# Side-chain swaps in a minibinder against a YgiT-type zinc finger protein

The starting design was a 79-residue minibinder set against a YgiT-type zinc finger domain-containing protein from Desulfonatronovibrionaceae. All structures and binding outcomes here were computed rather than measured.

Target: MKCHVCGGRMDSIRSDLPFKLDQHKIIVVKDMPVEQCQSCYEFLIQDPVMEYLDCLLDSVDSGIELEVRRFAA

Starting design: SNQYLVIQVGPFFFPLRIDEEEKIDPELLKEATKLARKLQKNPNDEKIKKKFKKVLKKIKKQGSARVQKTIENILSFLN

Predicted structure:
């Protein structure tokens, strides 16, 4: 798979990624499978990971400021 | 299903929607990525931060509501 930024090769890795969804909410997704470019090191999220992230973003309780979720695809 | 380009700003990651339904200029995405990386290497460089904000605002003008929300989250964090 080619990088959208530089056209380089993408490698699959797993990482713990802290996302900031708004001024007040942080979600850490542990063991998240992402693609990373080996030339420019950009991350890209694909298919089932994207669906999980979309569902997670839609399901976060508005009263929670910090949440840690393990990726479960 | 959507594709997301994940942009790191400081310690946080921001998923920016980039699938074919988004009408965002690929050159703006490339520039934003480059500036984000430069800012990670030099967090106190106000010239890079200013350029980064400028490119983000251009992306915001082109993007859908979901893209606009992500850009506002990044811009808010930079303030």
């Amino acid at each position: 798979m080619k990088c959208h930024v530089c056209g380089g090769r993408m490698d699959s890795i797993r990482s713990d990624l802290p996302f900031k969804l708004d001024q007040h909410k942080i979600i850490v997704v542990k063991d998240m499978p992402v693609e990373q470019c080996q030339s420019c090191y950009e991350f890209l999220i694909q298919d089932p990971v994207m669906e999980y992230l979309d569902c997670l973003l839609d399901s976060v309780d508005s009263g929670i400021e910090l949440e840690v979720r393990r990726f479960a695809a | 299903s959507n594709q997301y380009l994940v942009i790191q700003v400081g310690p946080f990651f921001f998923p920016l929607r980039i699938d074919e339904e988004e009408k965002i200029d690929p050159e703006l995405l490339k520039e934003a990525t480059k500036l984000a990386r430069k800012l990670q290497k030099n967090p106190n460089d106000e010239k890079i931060k200013k350029k980064f904000k400028k490119v983000l605002k251009k992306i915001k003008k082109q993007g859908s509501a979901r893209v606009q929300k992500t850009i506002e989250n990044i811009l808010s964090f930079l303030n």

The binder's first strand paired with the target's backbone at F43 and I45, and its second at P18 and K20. Helices flanked them, with binder R37 forming a salt bridge to target E42, and binder R66 to target D54 and D58. Each variant was made from, and compared with, the best design so far, called the working design.

## N73L

Binder N73, in the third helix, hydrogen-bonded to the backbone of target L21 and touched D22. Leucine was predicted to be neutral. It lay along target K20 through Q23, perhaps making up in packing for the lost bond. The swap was not kept.

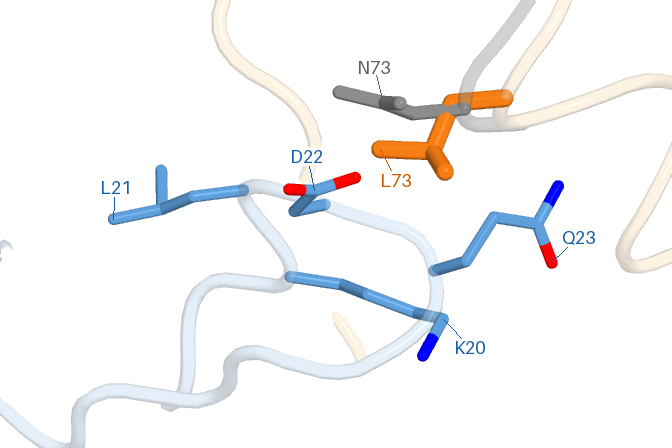
N73L beside target K20, L21, D22 and Q23, with the old side chain gray, the new one orange and target residues blue. Here and below, any dashes link polar atoms that lie close in one sampled model; the discussion ignores those that don't recur across predictions.

## N2W, F13Y, T33E and R37I

Binder N2 grazed target M50, and binder F13 lay against target L17, P18, F19 and F43. In the first helix, T33 and R37 both met target E42. Predicted affinity was about the same, and the working design stood. The pose shifted and the E42 salt bridge disappeared, while Y13 kept the old ring's contacts. New packing, including binder W2 against target E51, may have compensated.

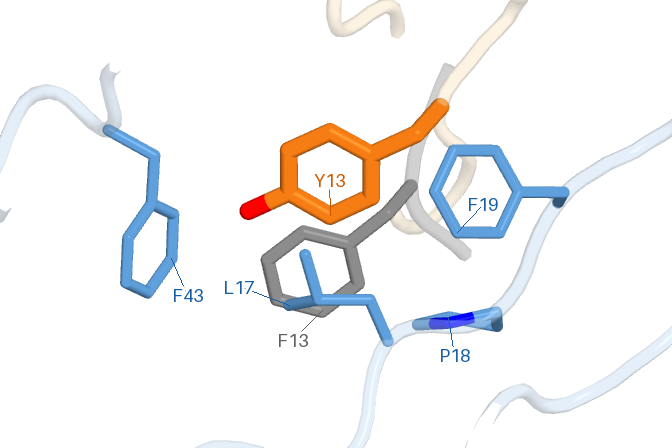
F13Y among target L17, P18, F19 and F43.

## D19G

Binder D19 sat in a loop with no lasting target contact. The glycine variant was a better predicted binder and became the working design. Glycine also stayed clear of the target, so the contacts do not explain the gain.

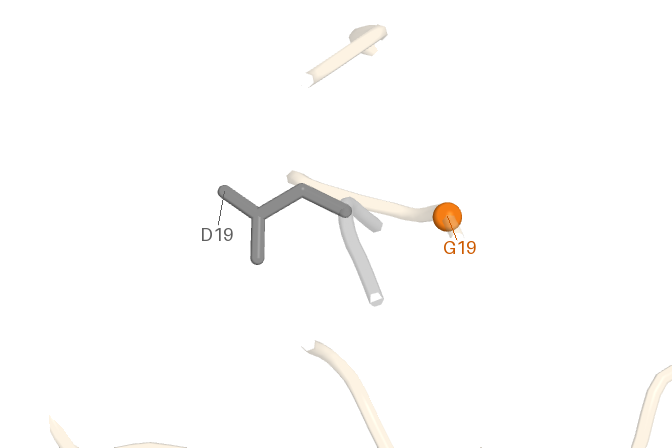
D19G, with no target residue near enough to draw.

## N2V, Y4N, F12Q and K30F

Binder N2 now paired with target D47, and Y4 rested on target I45 and M50. F12 touched target K20 and I26, and K30 target V5. This variant was a far poorer predicted binder and could not be placed reliably. Replacing two aromatic strand residues with amides may have removed needed packing, though no swap can be blamed alone.

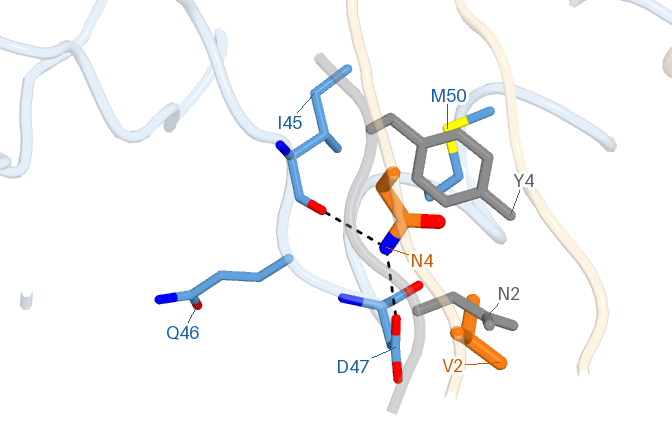
Y4N and N2V near target I45, Q46, D47 and M50.

## Y4W, L5I, F12Q and T33R

Binder Y4 and F12 again started against target I45 and I26, respectively, while L5 brushed target E42 through L44 and T33 met target V5 and E42. The set was predicted to be strongly deleterious, and no dependable pose emerged. F12Q, shared with the previous variant, was a plausible but unproven cause.

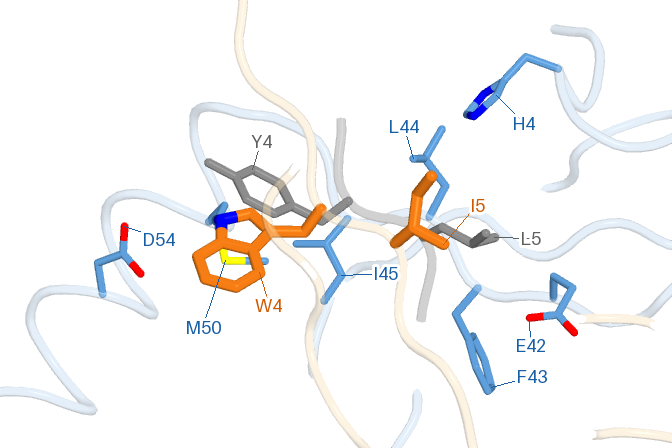
Y4W and L5I near target H4, E42 through I45, M50 and D54.

## F12L

Binder F12, in the second strand, lay across target K20 and I26. With leucine, predicted affinity was much lower. Both contacts survived, but binder N2 and V6 lost their backbone bonds to target D47 and F43. In this background, the ring may have helped seat the binder for pairing along its other strand.

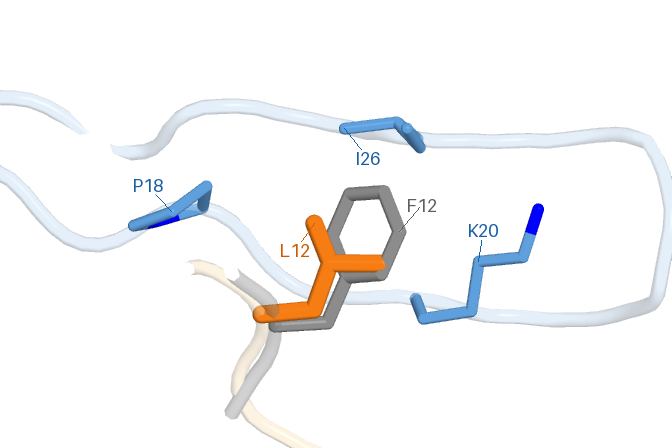
F12L beside target P18, K20 and I26.

## V6L

Binder V6, in the first strand, bonded to the backbone of target F43 and nestled against F43 and I45. Leucine was predicted to be highly beneficial and joined D19G in the working design. It kept those contacts and reached target F19, probably filling the hydrophobic patch more completely. Binder N2 and Y4 also gained hydrogen bonds to target D47, although binder S76 lost its bond to target Q23.

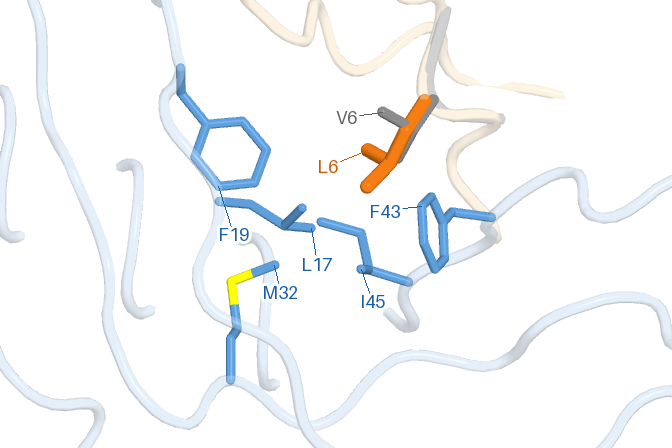
V6L among target L17, F19, M32, F43 and I45.

## F13Y

Binder F13 covered target L17, P18, F19 and F43. Tyrosine alone was predicted to be harmless, but was not adopted. Its packing and backbone bonds matched phenylalanine's, suggesting that the hydroxyl added little.

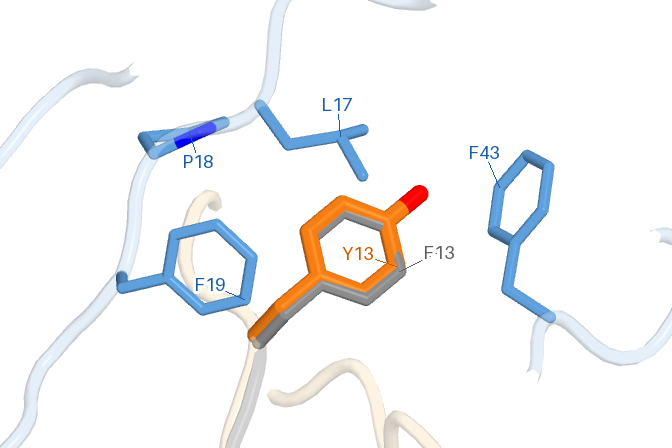
F13Y against target L17, P18, F19 and F43.

## N73I

Binder N73 still bonded to the backbone of target L21 and touched D22. Isoleucine left predicted affinity essentially unchanged and was set aside. Only the D22 contact remained, so the hydrogen bond again seemed dispensable.

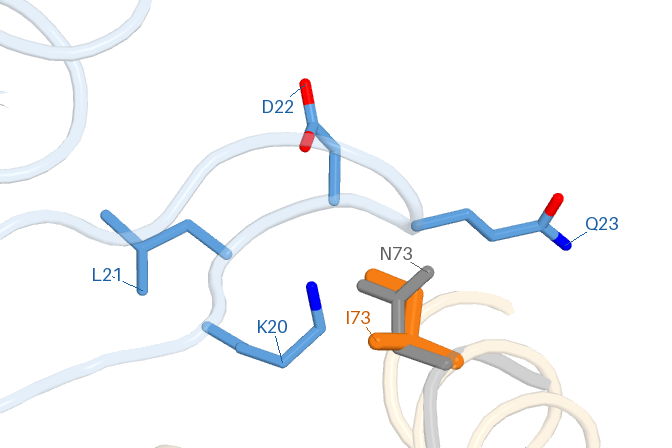
N73I beside target K20 through Q23.

## Q3N

Binder Q3, in the first strand, skimmed target M1 and L44 through Q46. The shorter asparagine was predicted to be neutral. It settled against target M1 and H4, apparently too modest a change to matter, and was not retained.

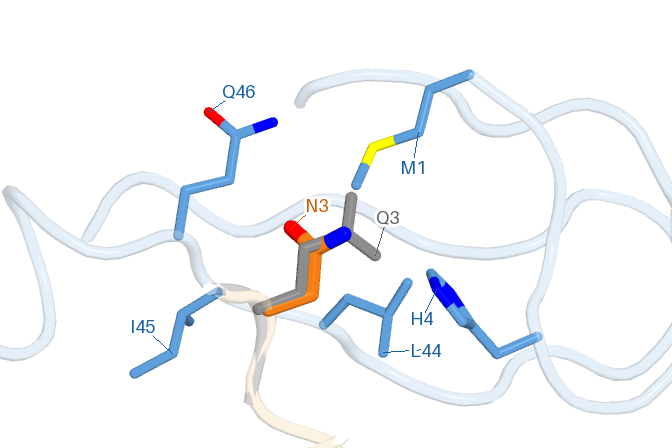
Q3N near target M1, H4, L44, I45 and Q46.

## Y4I, F14W, P15E and K30T

Binder Y4 engaged target I45, D47 and M50, and P15 sat on target F19, L21 and M50. F14 touched target K20, and K30 target V5. Together the swaps were predicted to be very harmful. The binder shifted, losing backbone bonds to target I45 and D47, and E15 lay near target D54 and D58. Lost packing and repulsion between acids may both have contributed.

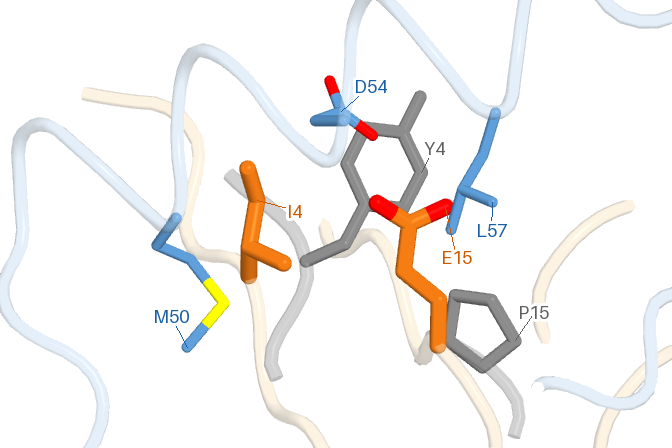
Y4I and P15E near target M50, D54 and L57, with the old binder laid onto the new pose.

## Q3S, L6K, K69A and N73D

Binder L6 occupied the patch formed by target F19, F43 and I45. Q3 lightly touched target M1, while K69 grazed target L21 and N73 bonded to its backbone. Predicted affinity was far lower, and the pose was uncertain. A charged lysine facing that nonpolar patch was the likeliest cause, though it was not tested alone.

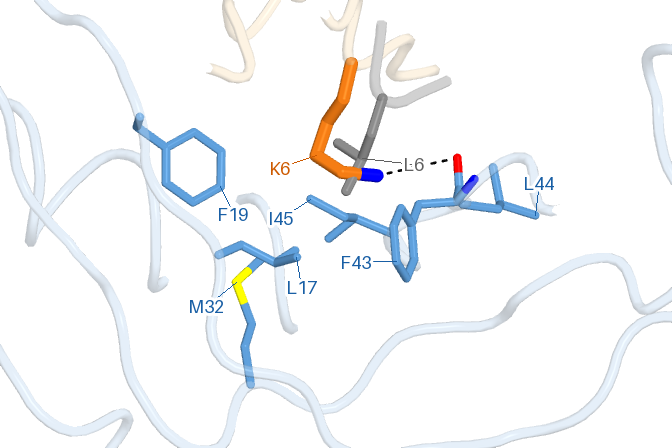
L6K among target L17, F19, M32 and F43 through I45.

## L5R, R37D, K69Q and S76P

Binder L5 leaned on target L44, R37 bridged to target E42, K69 grazed target L21, and S76 touched target Q23. The result was a much poorer predicted binder. The salt bridge and L44 packing vanished, as did binder F13's backbone bond to target K20. An acid near target E42 or a proline within a helix could have hurt, but the effects cannot be separated.

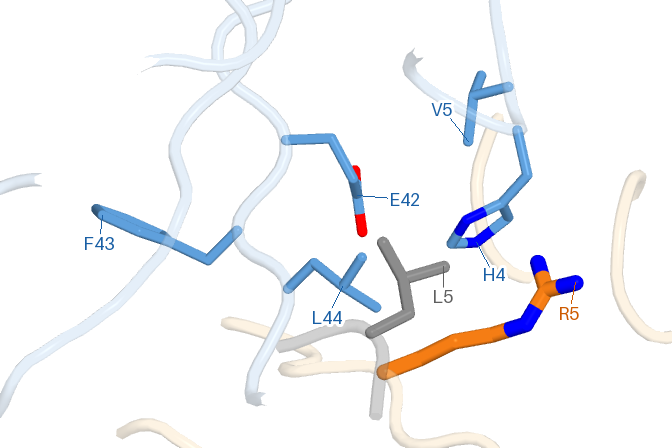
L5R near target H4, V5, E42, F43 and L44.

## L6R

Binder L6, in contact with target F19, F43 and I45, was next changed alone. Arginine was predicted to be severely deleterious, leaving no trustworthy pose. As with lysine, the cost of burying a charge offered a likely explanation.

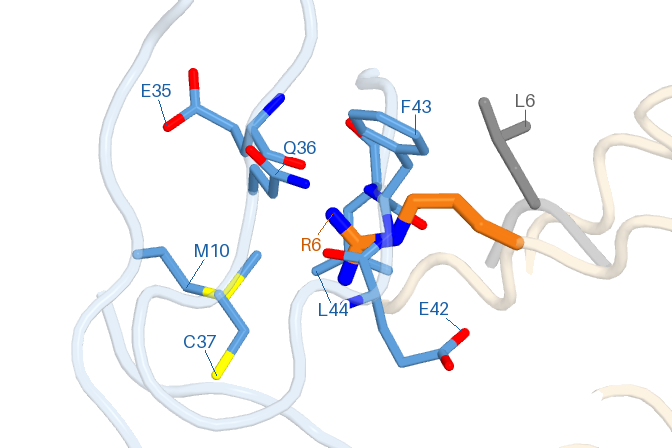
L6R laid onto the earlier design's pose, near target M10, E35 through C37 and E42 through L44.

## Y4F, L6I, F13I and K69D

Binder Y4 hydrogen-bonded to target I45 and D47, L6 and F13 shared target F19 and F43, and K69 grazed target L21. Predicted affinity was much lower. In a shifted pose, the first strand lost its backbone pairing, I6 no longer reached target F19, and I13 lost target F43. Beta-branched side chains may fit this patch poorly, although the other swaps could share the blame.

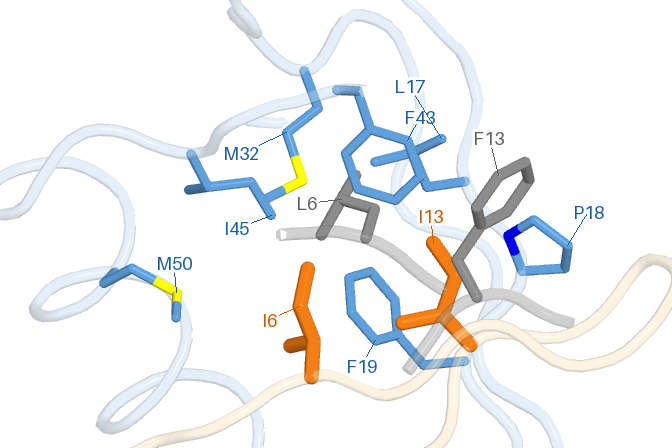
F13I and L6I among target L17, P18, F19, M32, F43, I45 and M50.

## F12L, F13Y, I18V and N73I

Binder F12 touched target P18, K20 and I26, and F13 covered the hydrophobic patch. I18 met target H4, and N73 target L21 and D22. The combination was predicted to be helpful and became the working design. The new residues kept those contacts except the L21 bond, and binder Q3 gained packing against target M1 and H4.

No single swap can take the credit: F13Y and N73I had each been predicted to be neutral, and I18V was never isolated. F12L had earlier been predicted to be very harmful, so its effect apparently depended on context, perhaps on L6 now steadying the first strand.

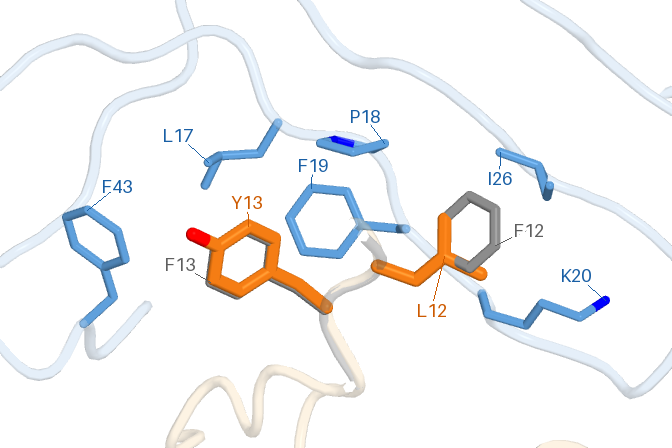
F13Y and F12L beside target L17 through K20, I26 and F43.

## V6L, F12L, F13Y, I18V, D19G and N73I together

This last working design was the best overall, and a far better predicted binder than the start, with a confidently modelled interface.

Final design: SNQYLLIQVGPLYFPLRVGEEEKIDPELLKEATKLARKLQKNPNDEKIKKKFKKVLKKIKKQGSARVQKTIEIILSFLN

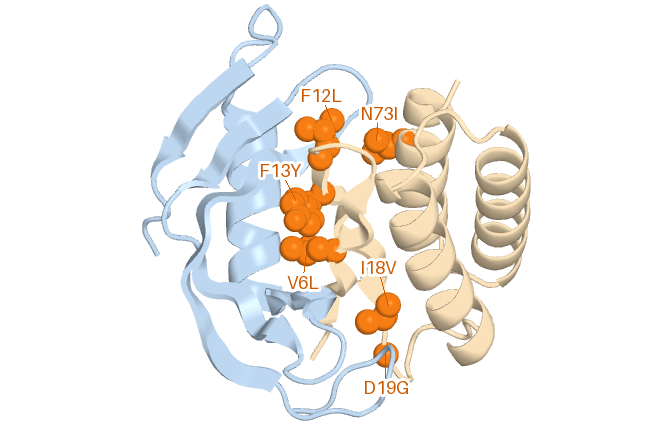
The final complex, with the target pale blue, the binder pale orange and side chains that differ from the start as orange spheres.

The predictions favor a binder whose strands pair with the target's backbone, through positions 4 and 6 on one side and 13 on the other. Position 6 does best with leucine, reaching target F19, F43 and I45, and position 13 suits phenylalanine or tyrosine. Binder Y4 and P15 seem worth keeping against target M50, although they were only changed in groups. Position 12 favors a hydrophobic side chain, with leucine acceptable only in some backgrounds.

At the margins, position 73 accepts asparagine, leucine or isoleucine, and glycine is favored over aspartate at 19 for unclear reasons. The predictions argue most clearly against a positive charge at position 6 and changes that loosen the strand pairing. More tentatively, they disfavor glutamine at 12, proline within the third helix and acids facing target D54 and D58.